# Fitting a minibinder to a RidA family protein

An arginine projects from a helix in the middle of the binding site on our target, a RidA family protein from Nocardioides. Around it lie small nonpolar side chains, aromatic rings and loops bearing acidic residues.

Target sequence: MPTTAPRSDPARVSPVATAGRAAISDVSGLASLGQTHAVRVGRQVFISGQLGLGEDGRLVGADDCYAQSVQCFRNVEAILRAAGGQLTDVVKLVCYLTDQANAKAYAEARGTFLDQLPATTAVVVQELLLPGALLELDVTAVLPDPDHTPES

Starting binder, 77 residues: MKIVVDVGDRGANARFIYELLKNIKSKERRRKFLKAEVEMWKRLQRVGDDEEAKEEIYREFEEKARELGIEVEIVRR

Co-folded model of the target and the binder:
């Protein structure tokens, strides 16, 4: 008799599922300061704005937009892995830059992480709320159907 | 100089970036190194469990780093 039912036994469960939504707050490599990194609603993942912060909560690469961009994408990737997805699941990417001169560095980092671009927007804003931040990423992903139910 | 890159640990990725920025002040060298590391990671994802292919990818990354004056220690899992 084969063993066919996996047990959920250790439950690293964040069980606050209210109205069909779940918060993603425990992400390896990101600070665990009680903040919500993403909210999952069905197969949609809405990721909180990502800054170039390392796991100790400090900004990487003062005055280095490429380094901050790399950290932002690594944070997005870690959040998506915690939500059951990956970078290829990103469908919308909005970048807020503080200076047009940084757009090329951001675009290069983006192209290195993403082989196929999602729907994208990039704009320059007056400033971001964290001093020294050169960019912030606002990311939405759609995960694969976990049931594998074929619908035409 | 030597930078430790752990290819299986997300937290180590954050720490290696801090190490890089602490020890390398040239934005150009930082960018080239970070780009090479991201490209290595993407190639590793494509080859799955092919250990010979992984070792070639590590060697290529180590060579790119050496051209930038950076010695890398790859930590494998």
């Amino acid at each position: 008799m084969p063993t066919t039912a996996p047990r959920s036994d250790p439950a690293r469960v964040s069980p606050v599922a209210t109205a069909g939504r779940a918060a993603i707050s425990d992400v390896s490599g990101l600070a665990s300061l009680g903040q919500t990194h993403a909210v999952r609603v069905g197969r949609q993942v809405f990721i909180s704005g990502q800054l170039g912060l390392g796991e100790d909560g400090r900004l990487v690469g003062a005055d280095d937009c490429y380094a901050q961009s790399v950290q932002c994408f690594r944070n997005v990737e870690a959040i998506l892995r915690a939500a059951g997805g990956q970078l290829t699941d990103v469908v919308k990417l909005v970048c807020y830059l503080t200076d047009q001169a940084n757009a090329k560095a951001y675009a290069e980092a983006r192209g290195t992480f993403l082989d196929q671009l999602p729907a994208t927007t990039a704009v320059v804003v007056q400033e971001l709320l964290l001093p020294g931040a050169l960019l912030e990423l606002d990311v939405t992903a759609v995960l694969p159907d976990p049931d594998h139910t074929p619908e035409s | 100089m030597k930078i430790v890159v752990d290819v299986g640990d997300r937290g180590a990725n954050a720490r290696f970036i801090y190490e890089l920025l602490k020890n390398i002040k040239s934005k150009e060298r930082r960018r080239k190194f970070l780009k090479a590391e991201v490209e290595m990671w993407k190639r590793l994802q494509r080859v799955g469990d092919d250990e010979e292919a992984k070792e070639e990818i590590y060697r290529e990354f180590e060579e790119k780093a050496r051209e930038l004056g950076i010695e890398v220690e790859i930590v494998r899992r």

That arginine is the target's Arg74, and at the start the binder's Phe16 rests against it. Most of the binder's contacts come from its first two helices. Each design below edits the reference, meaning the best design so far. The structures are computed, and so is every judgment that binding rises, falls or holds; nothing is measured.

## 1. G11V

Does G11V hurt or help binding to the target?

It is predicted to hurt badly. The binder's Gly11 lies in the loop before the first helix and makes no lasting target contact, yet with valine there the binder has no reliable placement. Contacts do not explain this. Perhaps the loop needs backbone angles that glycine permits and a branched side chain resists.

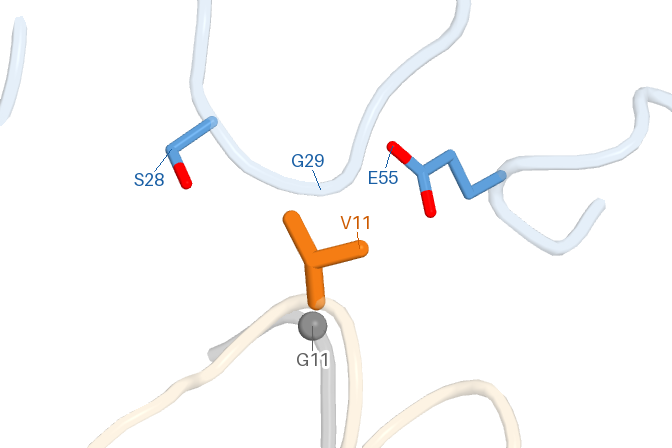
G11V near target Ser28, Gly29 and Glu55, with the old side chain gray, the new one orange and the target's residues blue. The close-ups each come from a single predicted structure, whose polar contacts are dashed; the description keeps to bonds found in a majority of the models.

## 2. R15M

Should we worry that R15M might wreck binding?

Yes, binding is predicted to worsen sharply. Arg15, on the binder's first helix, forms a salt bridge with the target's Glu55, and the methionine variant finds no convincing fit. Methionine is long and flexible but uncharged, so the missing positive charge is a plausible cause.

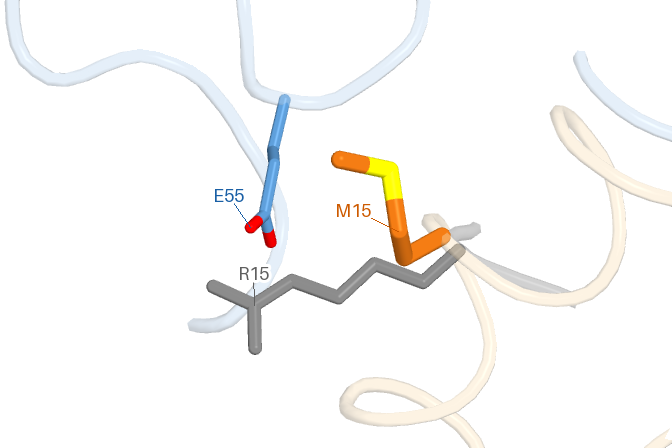
R15M beside target Glu55, with the variant laid onto the earlier design's pose.

## 3. K42Y

Does the K42Y variant bind the target more tightly than the reference?

No, its modelled binding is much weaker. Lys42, on the binder's second helix, lies against the target's Thr112, hydrogen-bonds to that residue's backbone and pairs with Asp115. With tyrosine, the complex becomes uncertain. A neutral ring cannot reproduce the salt bridge, which may account for the loss.

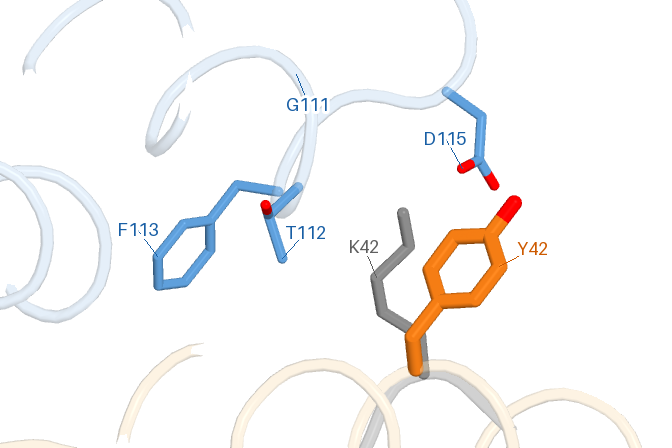
K42Y overlaid on the earlier pose, near target Thr112, Phe113 and Asp115.

## 4. R31E

Is R31E an upgrade over the reference?

No, it is a large predicted downgrade. The binder's Arg31 leans from the second helix onto the target's Tyr66, whereas the glutamate variant cannot be placed with confidence. Arginine suits an aromatic neighbor, and a negative charge here may also be repelled by the target's Asp64 and Glu108.

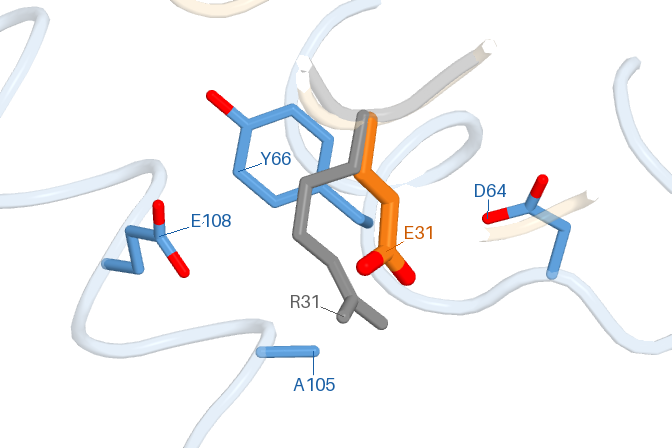
R31E superimposed on the earlier pose, with target Asp64, Tyr66, Ala105 and Glu108.

## 5. R15Y

Should the R15Y variant be considered a downgrade from the reference?

Yes, the prediction is a steep downgrade. The edit removes the binder arginine that pairs with the target's Glu55, and no dependable complex emerges. Tyrosine can donate a hydrogen bond but fails as methionine does, which suggests that charge matters at this position in the starting binder.

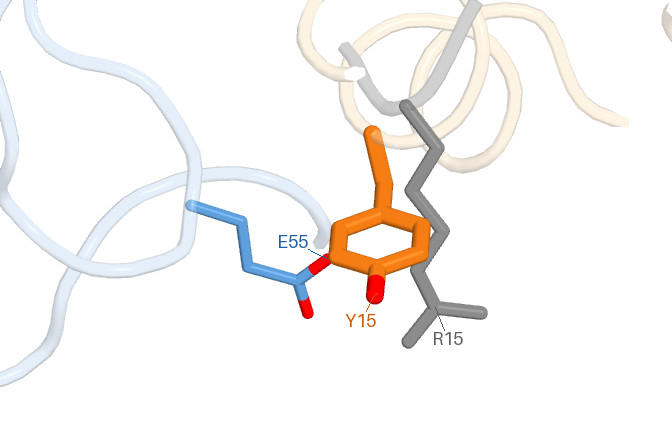
R15Y next to the target's Glu55.

## 6. R30N

Which word fits R30N: beneficial, detrimental or neutral?

Detrimental, and strongly so in the prediction. Arg30, on the binder's second helix, makes a salt bridge to the target's Asp64. The asparagine variant has no well-defined binding position, probably because a short, neutral amide supplies neither the reach nor the charge.

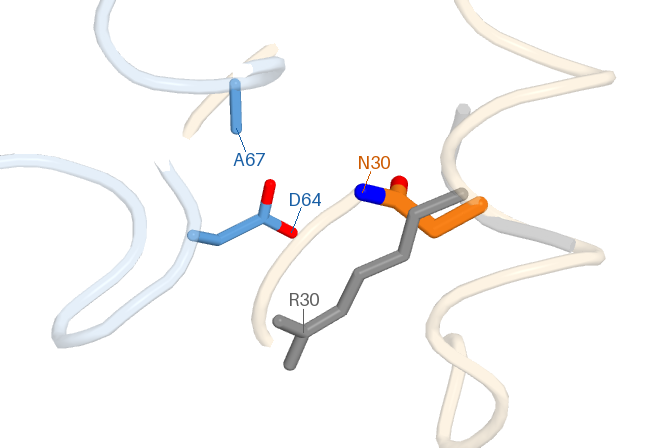
R30N set onto the earlier pose, near target Asp64 and Ala67.

## 7. K27Y

Does K27Y help binding or hurt it?

It is expected to hurt a great deal. Early in the second helix, the binder's Lys27 rests on the target's Asp63 and hydrogen-bonds to its backbone. With tyrosine, the binder's placement is unreliable. A slender, positive side chain likely suits this acidic loop better than a neutral ring.

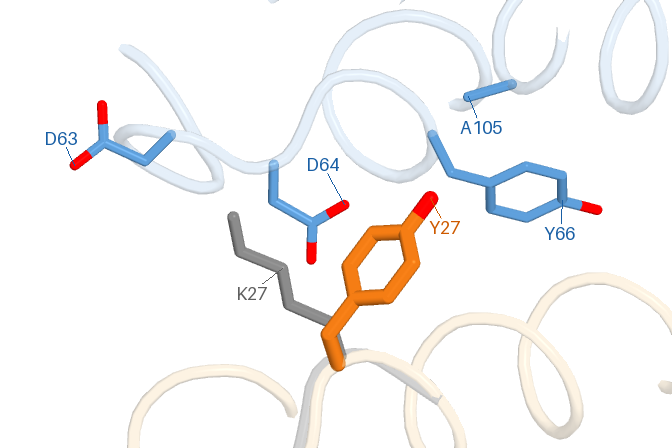
K27Y laid over the earlier pose, with target Asp63, Asp64, Tyr66 and Ala105.

## 8. K27E

Is there reason to fear that K27E spoils binding?

Yes, predicted binding falls steeply, so the starting binder remains the reference. Glutamate's side chain cannot donate the hydrogen bond that lysine offers the backbone of the target's Asp63, and it would bring negative charge close to Asp63 and Asp64. Either could explain why no credible fit appears.

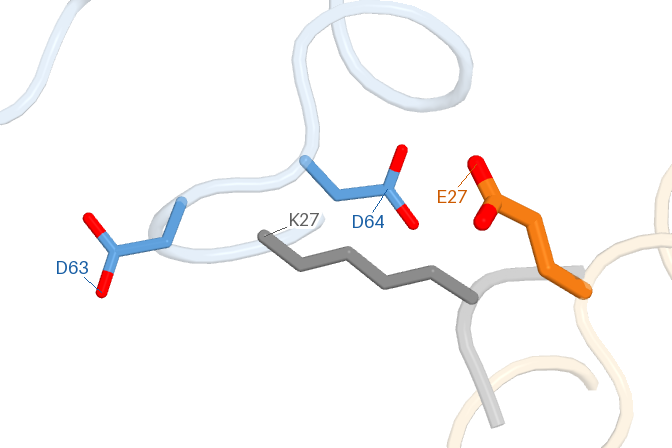
K27E beside target Asp63 and Asp64.

## 9. L21V

Does the L21V variant bind more tightly than the reference?

Yes, it is predicted to bind more tightly, and it becomes the new reference. On the binder's first helix, Leu21 touches the target's Val60 and Ala67, while the shorter Val21 sits against Gly61. Elsewhere, the binder's Arg31 gains contact with the target's Glu108. A more compact nonpolar group may let the helices settle more comfortably on the surface.

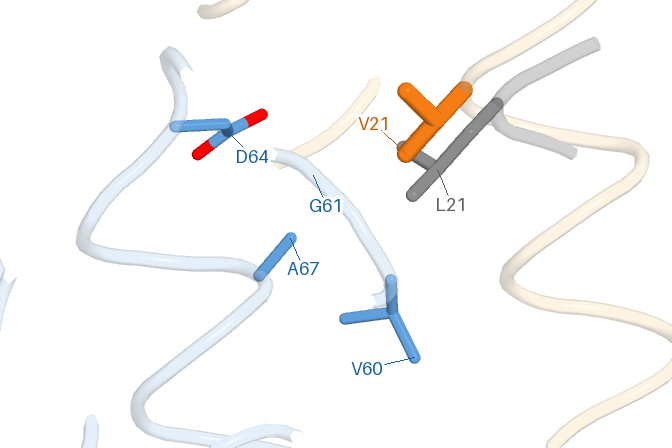
L21V among target Val60, Gly61, Asp64 and Ala67.

## 10. A14P

Is A14P an upgrade over the reference, which now carries L21V?

No, it is computed to be a major downgrade. The binder's Ala14, early in the first helix, only grazes the target's Gly54, Val60 and Gln71. The proline variant has no trustworthy placement. Proline lacks a backbone amide hydrogen and restricts the chain, so it may distort the helix or crowd this close approach.

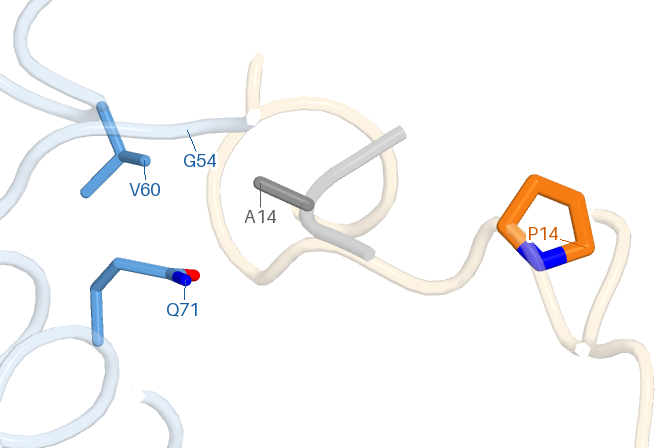
A14P overlaid on the earlier pose, near target Gly54, Val60 and Gln71.

## 11. D9Y

Should we count D9Y as a downgrade from the reference?

Yes, a severe one by prediction. Asp9, in the same binder loop as Gly11, just brushes the target's Ser28, and tyrosine leaves the complex unresolved. So faint a contact does not explain the result, though the bulky ring might disturb the loop's shape.

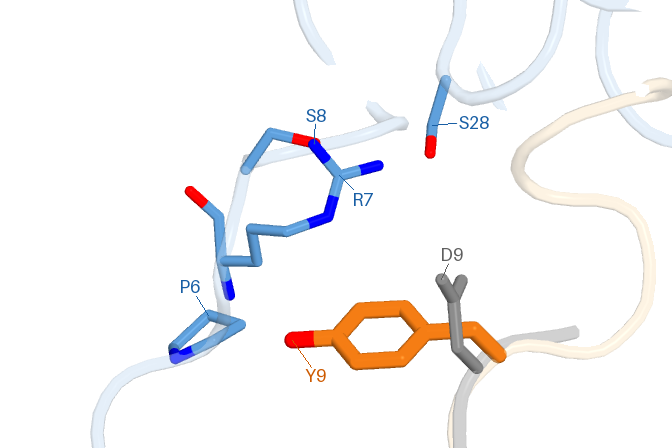
D9Y placed on the earlier pose, with target Pro6, Arg7, Ser8 and Ser28.

## 12. I17S

Is I17S best described as beneficial, detrimental or neutral?

Detrimental, with a large predicted loss. Ile17, on the binder's first helix, lies against the target's Val60, and the serine variant finds no clear seat. Small, polar serine would probably leave that nonpolar surface poorly covered.

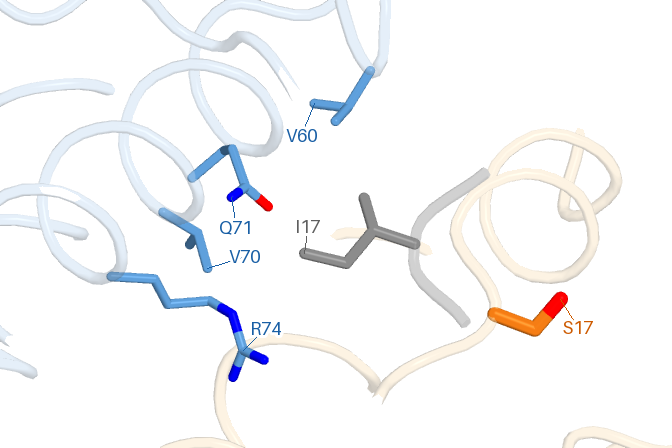
I17S superimposed on the earlier pose, near target Val60, Val70, Gln71 and Arg74.

## 13. K27V

Does K27V hurt or help the binder's hold on the target?

It hurts predicted binding greatly. In this reference, the binder's Lys27 touches the target's Asp63 and Asp64 and keeps its hydrogen bond to the Asp63 backbone. Valine yields no reliable complex. Aromatic, acidic and small nonpolar replacements all fare badly, pointing to a need for lysine's positively charged tip.

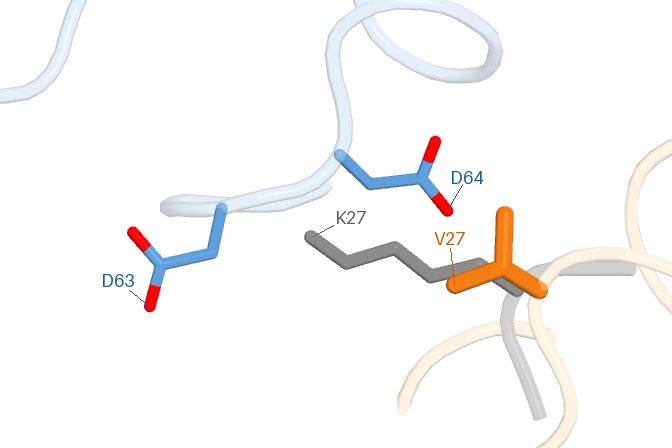
K27V alongside target Asp63 and Asp64.

## 14. K42H

Should we be concerned that K42H could ruin binding?

Yes, binding is predicted to become far worse. The binder's His42 keeps the hydrogen bond to the backbone of the target's Thr112 and adds contact with Phe113. However, the salt bridge to the target's Asp115 disappears, and the binder's Arg31 loses touch with Glu108. Histidine is shorter than lysine and mostly neutral, so, as with tyrosine, a ring seems a poor trade for the charge pair.

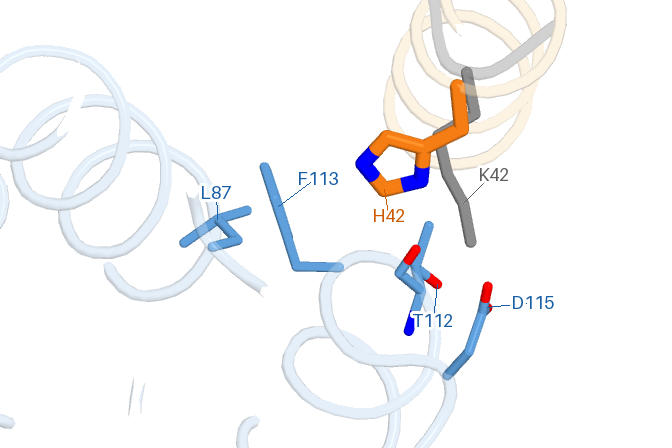
K42H with target Leu87, Thr112, Phe113 and Asp115.

## 15. V21A

Does the V21A variant hold the target more tightly than the reference?

No, its computed binding is far weaker. The binder's Val21 rests on the target's Gly61, but with alanine no convincing arrangement remains. Since valine outperforms leucine, the position appears to prefer an intermediate size, and a lone methyl group may fall short of the surface.

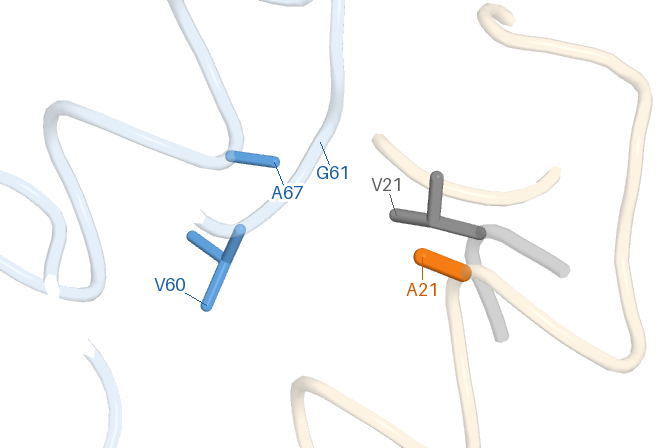
V21A near target Val60, Gly61 and Ala67.

## 16. Y18I

For binding, is Y18I an upgrade over the reference?

Yes, it is a large predicted upgrade, and the edit is kept. Tyr18, on the binder's first helix, hydrogen-bonds to the target's Asp56 and to the backbones of Gly54 and Arg58, while touching these residues and Val60. Ile18 keeps just the packing against Arg58 and Val60. Meanwhile the binder's Ala14 settles onto the target's Gln71, and its Arg31 loses contact with Glu108.

Hydrogen bonds at an interface replace bonds to water, so their net value can be small. Here the smaller nonpolar side chain may let the first helix sit closer, outweighing their loss.

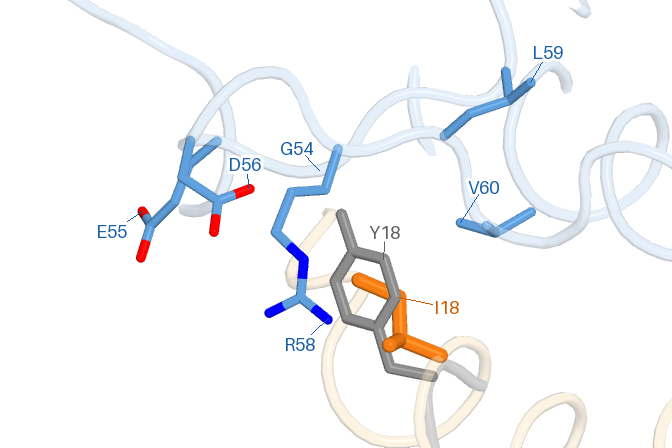
Y18I beside the target segment that includes Gly54, Asp56, Arg58 and Val60.

## What this target wants from a binder

The best design overall carries L21V and Y18I. It is predicted to bind far better than the starting binder, and its interface is modelled with confidence.

Final sequence: MKIVVDVGDRGANARFIIELVKNIKSKERRRKFLKAEVEMWKRLQRVGDDEEAKEEIYREFEEKARELGIEVEIVRR

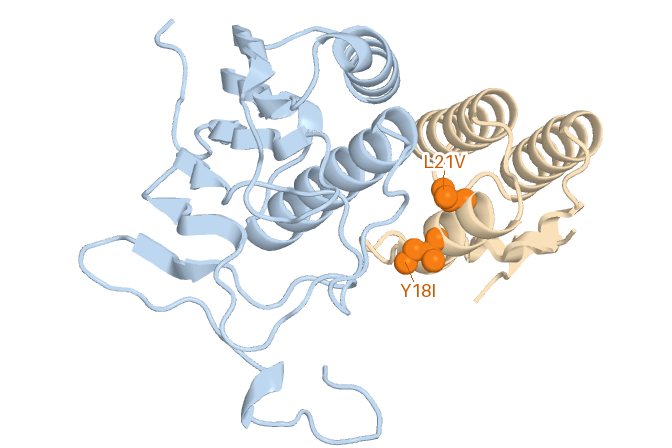
The whole final complex, with the target pale blue, the binder pale orange and the side chains changed by Y18I and L21V as orange spheres.

On the binder's first helix, the predictions favor medium-sized, branched nonpolar side chains. Ile17, Ile18 and Val21 cover the target's loop around Arg58, Val60 and Gly61, and little Ala14 fits against Gln71. The binder's Phe16 meets the target's Arg74, though no edit tests it.

On the second helix, they favor long, positive side chains: Lys27 and Arg30 at the target's Asp63 and Asp64, Arg31 on Tyr66, and Lys42 at Thr112 and Asp115. Among these, the binder's untested Leu34 lies on the target's Tyr66, Ala67 and Val70, and its untested Val38 on Thr112 and Phe113.

They also favor keeping the binder's Asp9 and Gly11. In the final model, their loop brings Ala12 into a backbone hydrogen bond with the target's Ser28, and Arg10 into a salt bridge with the target's Glu77. The binder's Arg15 is preferred to both replacements tried, although its bridge to Glu55 is absent from the final model.

The predictions argue against removing or reversing these tested positive charges, putting proline at binder position 14, or shrinking positions 17 and 21 to serine and alanine respectively. At position 18, they prefer isoleucine's compact packing to tyrosine's hydrogen bonds.